A lone phenylalanine stands out among the lysines, arginines and histidines of this site on the target, a GrpB domain from Bhargavaea (a predicted nucleotidyltransferase of the UPF0157 family). Every structure and binding outcome described here is computed, not measured.

Target sequence: MRNLEMVAYRREWATEFKETARKLKKILGENLTDIHHIGSTSIPGMAAKPVIDILVEVRDIGELETFNHQMELEGFVARGEHGVPGRRYFVRAEGNVHTHHVHMFANGSDQVKRHLAFRDYLRKHPVEAERYRSLKMRIAEEGVKDVKLYQERKAPLIRELQESAEKWMEARNAKTP

Starting minibinder, 79 residues: MDEDEEAFQRLLGFDKIVESPSSSEGEKAAARARIEAIFREHPILGGPAQAIVIDNPGVSSEELLLEIFYELSDIFDAL

In silico complex, binder last:
């Protein structure tokens, strides 16, 4: 059974994001309209699997396959939609160990809004972020190595946080006419 | 999303049946059929699962399913 890879927050994750973002901007050129660090590694203090999640907004999602070769030269293997309609997904790995996940969407898509809502909510709500961090660390401290058990145990809190983030973002948008 | 997360939890439950030494072969077969149906009905789960099967020809069903669960964990951690 593969081991669960949960580690304490590392400030180097922000640097790793910036270095990768530079490469992606060079590859995608004018098609890239925005690039974001997302996922648990984007939340200061958060425990995470040490995989850098990157969200890219592009002008023309339909042209992204033309960049697949350039992406592969930098170690990013294209996975197409990988189950999420309208996404182009890339994985960078060292052997069997994933190091980066890249999610590309059309500029302004609902997926972009959802990812940023969750990230921004946890960045701005340290009590809720600490609830999530503590749960992840408790699972790891109990010696849980089974990825299936890890996912099962965290699901109720993730559901709650996702709902809270969406409500929070809706309230923010209603206040910024 | 809630629907997909609920489906992932059902998938975990059916996998427990497949893995349990107390399950009959009939129960395991039924659980496997439910797992396949979940993959068909939920592209966020089925797409990654299919990619792993394609990328790993000749790998056993048990090893593939474990690799699929690691991939799904990555997906739901990113959400």
């Amino acid at each position: 059974m593969r081991n669960l890879e949960m580690v304490a927050y590392r400030r180097e994750w922000a640097t790793e994001f910036k270095e990768t973002a530079r490469k992606l901007k060079k590859i995608l050129g004018e098609n890239l309209t925005d690039i974001h660090h997302i996922g648990s590694t984007s939340i200061p203090g958060m425990a995470a699997k040490p995989v850098i999640d990157i969200l890219v907004e592009v002008r023309d999602i339909g042209e992204l396959e033309t960049f697949n070769h350039q992406m592969e030269l930098e170690g990013f293997v294209a996975r197409g939609e990988h189950g999420v309609p309208g996404r182009r997904y890339f994985v960078r790995a060292e052997g069997n160990v994933h190091t980066h996940h890249v999610h590309m969407f059309a500029n302004g898509s609902d997926q972009v809004k959802r990812h940023l809502a969750f990230r921004d909510y946890l960045r701005k709500h340290p009590v809720e972020a600490e609830r999530y961090r503590s749960l992840k660390m408790r699972i790891a401290e109990e010696g849980v190595k089974d990825v299936k058990l890890y996912q099962e145990r965290k699901a109720p809190l993730i559901r709650e946080l996702q709902e809270s983030a969406e409500k929070w973002m809706e309230a923010r948008n209603a206040k910024t006419p | 999303m809630d629907e997909d997360e609920e489906a992932f939890q059902r998938l975990l439950g059916f996998d427990k049946i497949v893995e349990s030494p107390s399950s009959s072969e009939g129960e395991k077969a039924a659980a496997r059929a439910r797992i396949e149906a979940i993959f068909r009905e939920h592209p966020i789960l089925g797409g990654p699962a299919q990619a792993i099967v394609i990328d790993n020809p000749g790998v056993s069903s048990e090893e593939l399913l474990l690799e699929i669960f690691y991939e799904l964990s990555d997906i739901f951690d990113a959400l």

Each round mutates the reference, the best binder so far. Initially this is the starting design, which cannot be placed on the target with confidence.

Round 1 introduces P48L+F76L, and predicted binding is stronger. The binder now has a defined position: Leu48 in helix 3 rests on the target's loop residues His82 and Gly83, and Leu76 in helix 4 meets target Gln151 and Ile158. Removing proline may steady helix 3, and leucine may fit better than phenylalanine at position 76, but neither mutation is isolated. Both are carried forward.

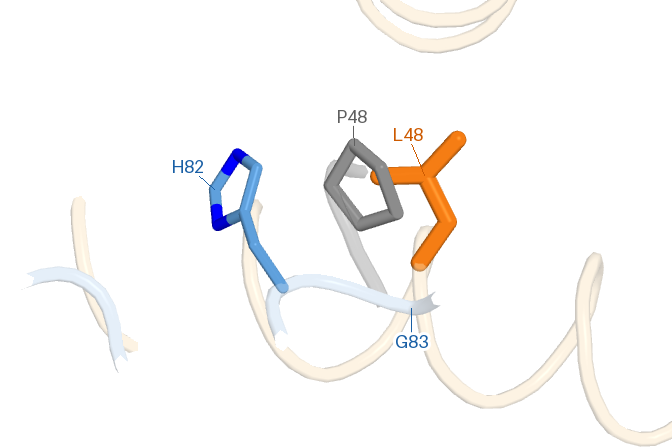
P48L beside target His82 and Gly83, with the old side chain gray, the new one orange and target residues blue. Only one of the repeated predictions is pictured each time, with dashes for its possible hydrogen bonds; the text follows the consensus of the predictions, so the two can differ.

In round 2, E5F+F69Y weakens predicted binding. In the reference, Glu5 in helix 1 forms a salt bridge with target Arg159, and Phe69 in helix 4 lies against target Lys148. The variant has no reliable placement, perhaps owing to the lost charge or the added hydroxyl.

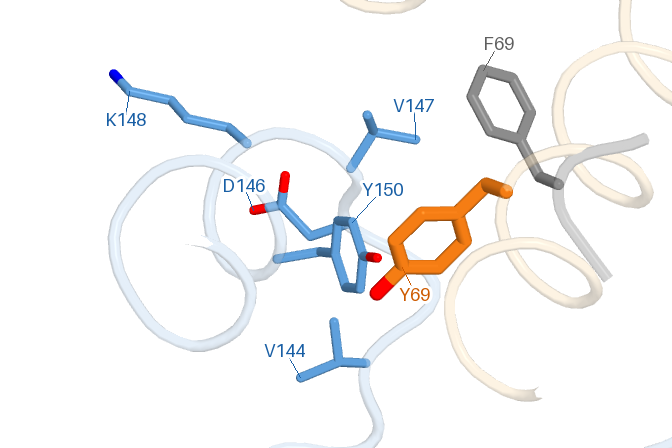
F69Y with target Val147, Lys148 and Tyr150.

Round 3 tests L76F+L79I, with a strongly negative predicted effect. The binder's terminal Leu79 had nestled against target His115 and Phe118, and the complex now becomes uncertain. Branched isoleucine may sit poorly on these rings, or the restored Phe76 may crowd target Gln151 and Ile158.

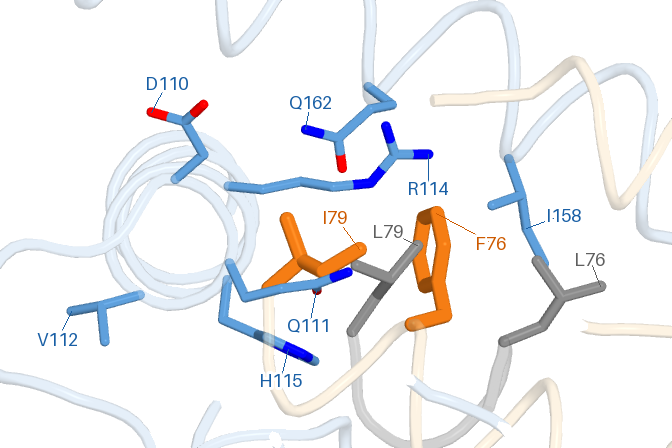
L76F+L79I with target Arg114, His115, Ile158 and Gln162.

With E19W+D74Y in round 4, the modelled interface deteriorates. Binder Glu19 had paired with target Lys148, and binder Asp74 with target Arg2 and Lys49. Neutral aromatic rings cannot replace these salt bridges, which may explain why the binder no longer docks convincingly.

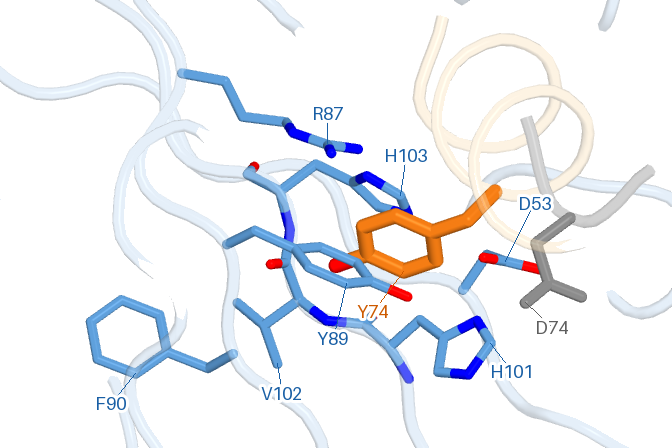
D74Y with target Tyr89, His101 and His103.

Round 5 brings Y70W+E71V, and predicted binding is much weaker. In helix 4 of the reference, Tyr70 touches target Met1, Arg2, Leu4 and Val147 and hydrogen-bonds to that arginine, which also pairs with binder Glu71. The variant, whose position is unresolved, gives up both the hydroxyl and the charge that seem to suit the target's N-terminus.

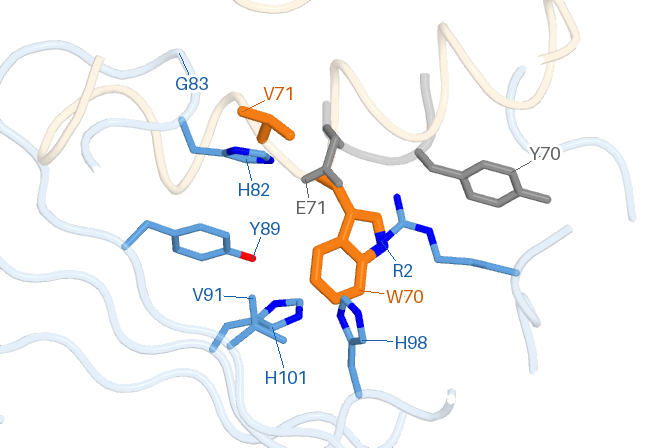
Y70W+E71V with target Arg2, His82 and His101.

For L12W+A78K in round 6, the predicted effect is strongly negative. Binder Leu12 had only grazed target Lys148 and Glu152, while the backbone of binder Ala78 hydrogen-bonded to target Gly39 and His115. No dependable complex emerges. Tryptophan may be too bulky, or lysine may disturb a close backbone approach in a basic site.

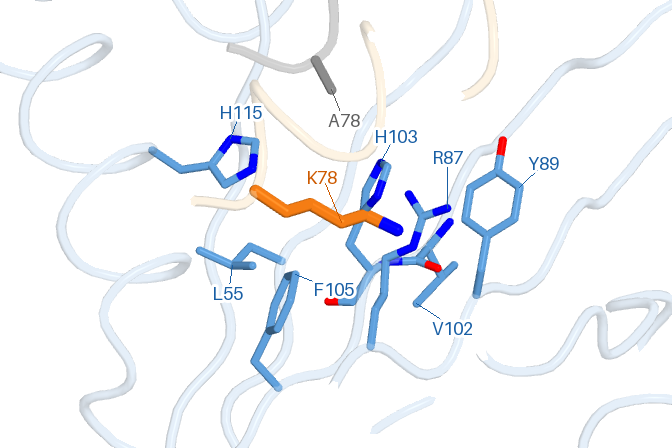
A78K with target Arg87, His103 and His115.

Round 7 combines F69M+L79R, and the modelled interface deteriorates sharply. Binder Phe69 had covered part of target Lys148, and binder Leu79 had met target His115 and Phe118. Losing the flat ring, or putting a charge where leucine packed, could account for the variant's uncertain placement.

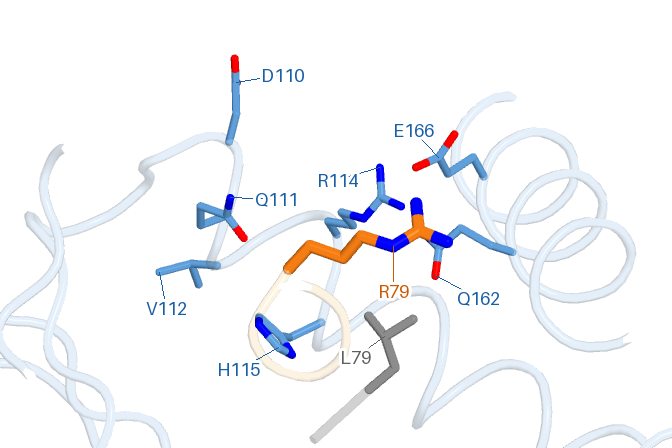
L79R with target Arg114, His115 and Gln162.

Y70E+E71D, in round 8, gives weaker predicted binding. Although both new residues are acidic and their predecessors contacted target Arg2, the binder finds no clear position. Charge probably cannot substitute for the packing of binder Tyr70, and the shorter Asp71 may not reach the arginine.

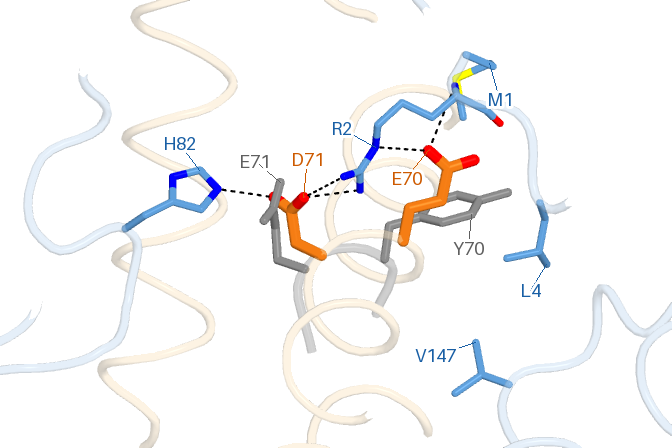
Y70E+E71D with target Arg2, Leu4, His82 and Val147.

Round 9 applies I44F+L79R, and predicted binding is far weaker. Ile44 in binder helix 3 had leaned on target Pro85, but the variant's contacts cannot be assigned. As in round 7, arginine replaces the leucine beside target Phe118, making it a plausible cause, although the larger Phe44 may contribute.

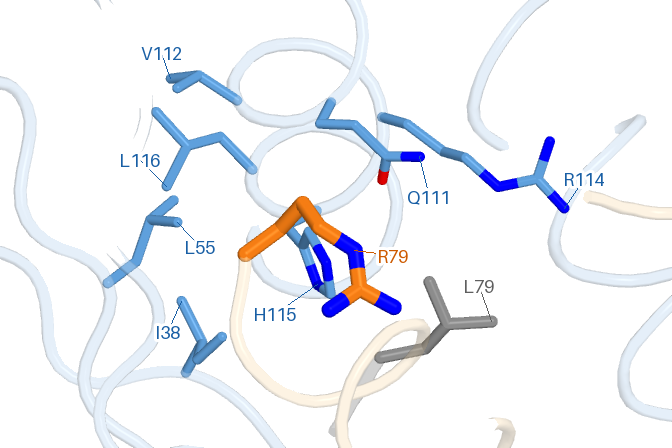
L79R with target Ile38, Arg114 and His115.

In round 10, E5W+D15E has a large negative predicted effect. Both original helix 1 acids formed salt bridges, Glu5 with target Arg159 and Asp15 with target Lys148. Removing one charge and extending the other may loosen this helix, and the binder's orientation is left in doubt.

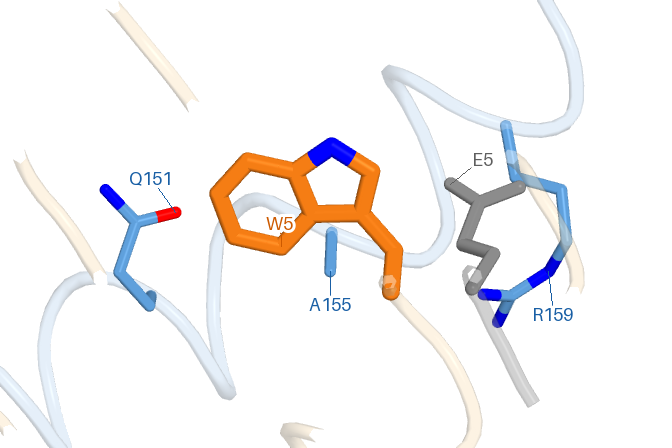
E5W with target Gln151, Ala155 and Arg159.

Round 11 introduces D4Y+Q9M+L66D, and the modelled interface improves greatly. Binder Asp4 had no lasting partner, whereas Tyr4 hydrogen-bonds to the backbone of target Gly83 and packs against the adjacent Val84. Binder Gln9 only skimmed target Arg159, whereas Met9 lies along target Glu152. Binder position 66 trades a faint contact with target Val147 for one with Lys148.

Elsewhere, binder Phe8 gains contact with target Lys148, Ser73 with target Val147, and Asp77 with target Gln151, while binder Ala51 and Tyr70 lose contacts. Firmer anchoring of helix 1 is a reasonable explanation, though the mutations are not separated. All three enter the reference.

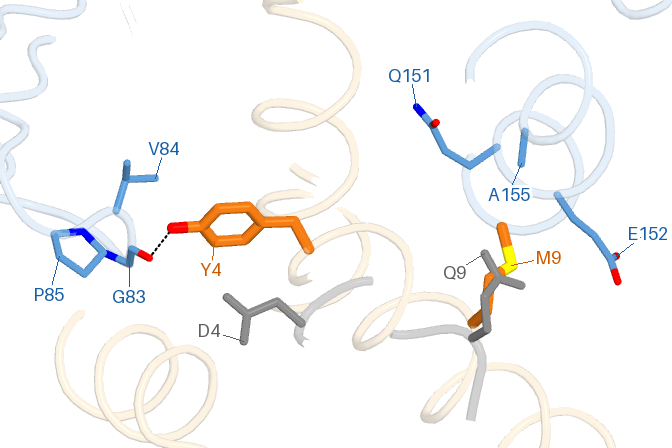
D4Y+Q9M with target Gly83, Val84 and Glu152.

With E5K+F8V+S73G in round 12, predicted binding is much weaker. Lysine reverses the charge that paired with target Arg159, and valine removes the ring lying on target Lys148 and Gln151. Glycine deletes a hydroxyl bonded to target Gln151 and may soften helix 4. Any of these could explain the absence of a well-defined complex.

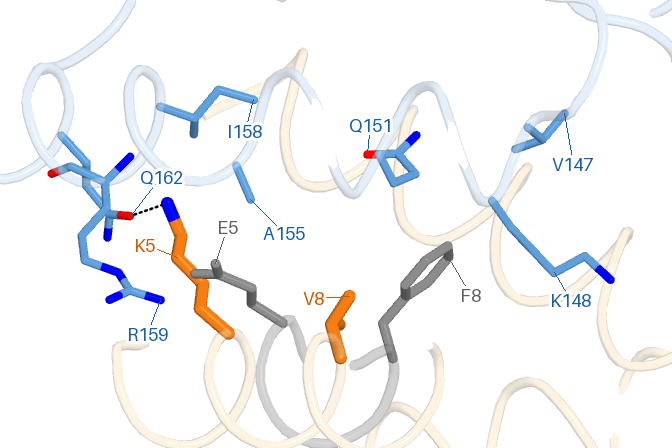
E5K+F8V with target Lys148, Gln151 and Arg159.

Round 13 tests Y4D+L12V, and the predicted effect is strongly negative. The binder stays docked, but Asp4 loses the tyrosine's hold on target Gly83 and Val84, and binder Leu48 also leaves that glycine. Binder Val12 keeps target Lys148 but no longer reaches Glu152. Reduced packing by helix 1 appears to outweigh the contacts gained elsewhere.

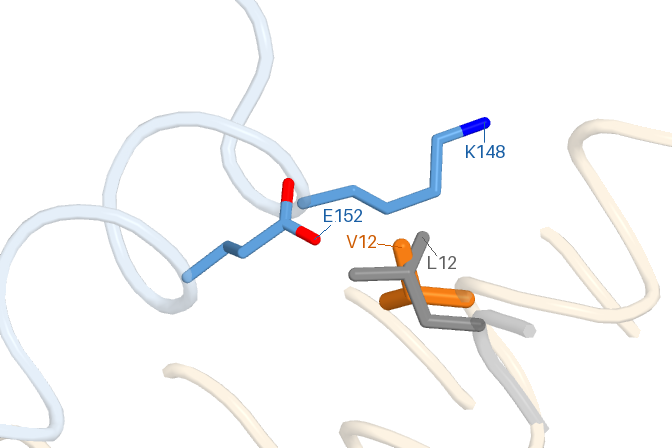
L12V with target Lys148 and Glu152.

Under Y4D+L79F in round 14, the modelled interface deteriorates markedly. Binder Phe79 retains the leucine's partners and adds target Arg114, but binder Asp4 merely brushes target Gly83 and Val84. New salt bridges appear elsewhere, while that between binder Glu71 and target Arg2 disappears. Together with round 13, this suggests that binder Tyr4 matters, although it is never changed alone.

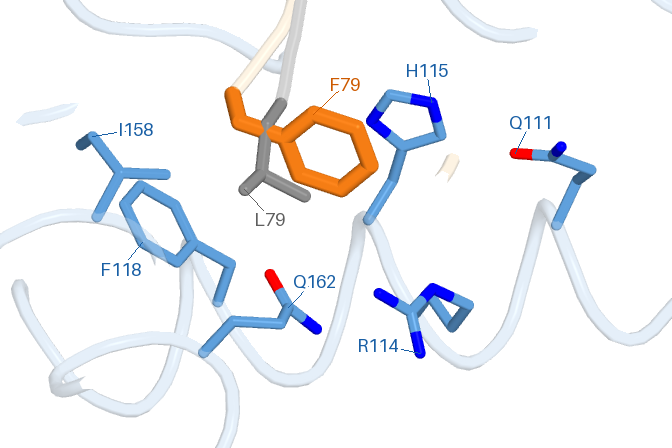
L79F with target Arg114, His115, Phe118 and Gln162.

Round 15 makes E19I+E71D, leaving predicted binding essentially unchanged. Binder Glu19 is by now only marginally in contact with target Lys148, so isoleucine probably forfeits little. Binder Asp71 exchanges the salt bridge to target Arg2 for a hydrogen bond and packing with target His82, possibly an even trade. The reference is retained.

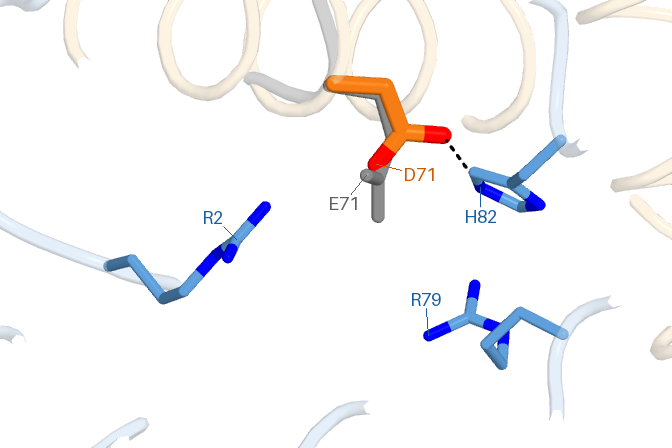
E71D with target Arg2, Arg79 and His82.

In round 16, E5D+L76N+L79S greatly weakens predicted binding. Binder Leu76 had rested on target Gln151, and binder Leu79 on target His115, Phe118 and Gln162. Polar replacements likely sacrifice this packing, while the shorter Asp5 may struggle to reach target Arg159. The variant cannot be positioned reliably.

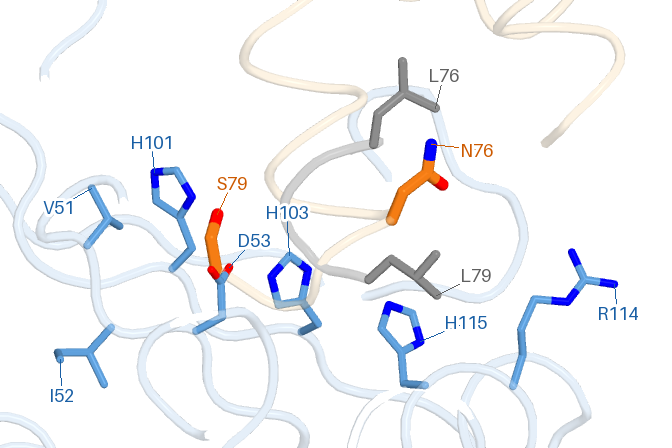
L76N+L79S with target His101, His103, Arg114 and His115.

The predicted effect of L12M+D74Y+D77E in round 17 is strongly negative. Binder Met12 keeps the leucine's partners, and Tyr74 still touches target His101 but loses the salt bridge to target Lys49. Binder Glu77 pairs with target Lys136 and Lys154, giving up the aspartate's bridge to target Lys49 and hydrogen bond to target Gln151. Depriving that lysine of both acidic partners is a likely cause, though contacts are also lost elsewhere.

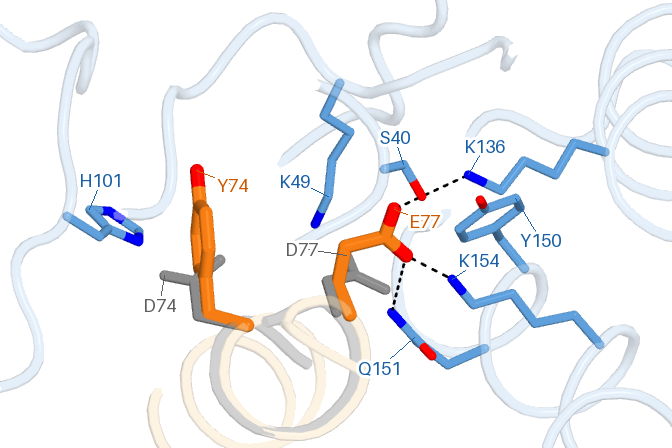
D74Y+D77E with target Lys49, His101, Lys136 and Lys154.

Round 18 applies F8L+F69I+L76A, and the modelled interface deteriorates severely. Both binder phenylalanines had lain against target Lys148, and binder Phe8 and Leu76 against target Gln151. The smaller replacements probably cover these long side chains poorly, and no trustworthy arrangement results.

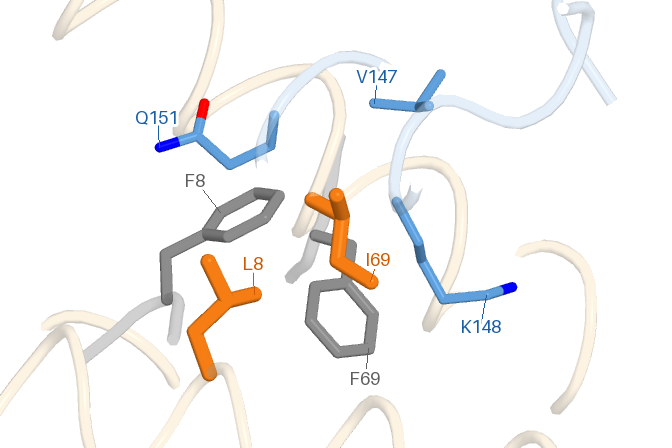
F8L+F69I with target Val147, Lys148 and Gln151.

The best design overall is that of round 11, which carries D4Y+Q9M+P48L+L66D+F76L. Its interface is confidently modelled, and its predicted binding is far stronger than that of the starting design.

Final sequence: MDEYEEAFMRLLGFDKIVESPSSSEGEKAAARARIEAIFREHPILGGLAQAIVIDNPGVSSEELLDEIFYELSDILDAL

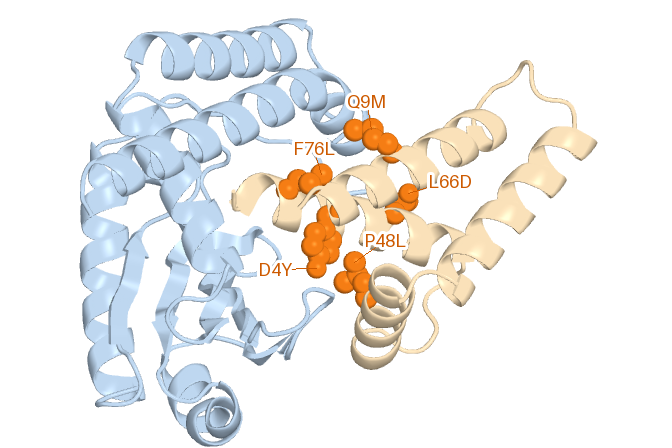
The final complex, with the target pale blue, the binder pale orange and side chains that differ from the start as orange spheres.

The predictions favor a binder that meets this basic site with well-placed acids and packs nonpolar groups along its side chains. Because mutations always come in groups, the preference at each position is an inference. In helix 1, the favored residues are Tyr4 on target Gly83 and Val84, the sizeable hydrophobes Phe8, Met9 and Leu12 across target Lys148, Gln151 and Glu152, and the acids Glu5 and Asp15 facing target Arg159 and Lys148, respectively. In helix 3, aliphatic Ile44 and Leu48 cover the target loop at His82 and Gly83.

In helix 4, the predictions favor aromatic Phe69 on target Lys148 and Tyr70 on target Arg2 and Val147, the hydroxyl of Ser73 and nonpolar Leu76 at target Gln151, and the short acids Asp74 and Asp77 at target Lys49. The binder's terminal Leu79 supplies nonpolar contact with target His115 and Phe118, while binder positions 19 and 71 tolerate isoleucine and aspartate together. The predictions disfavor replacing salt-bridging acids with aromatic rings, shrinking the packing residues, and placing a charged or small polar side chain at position 79.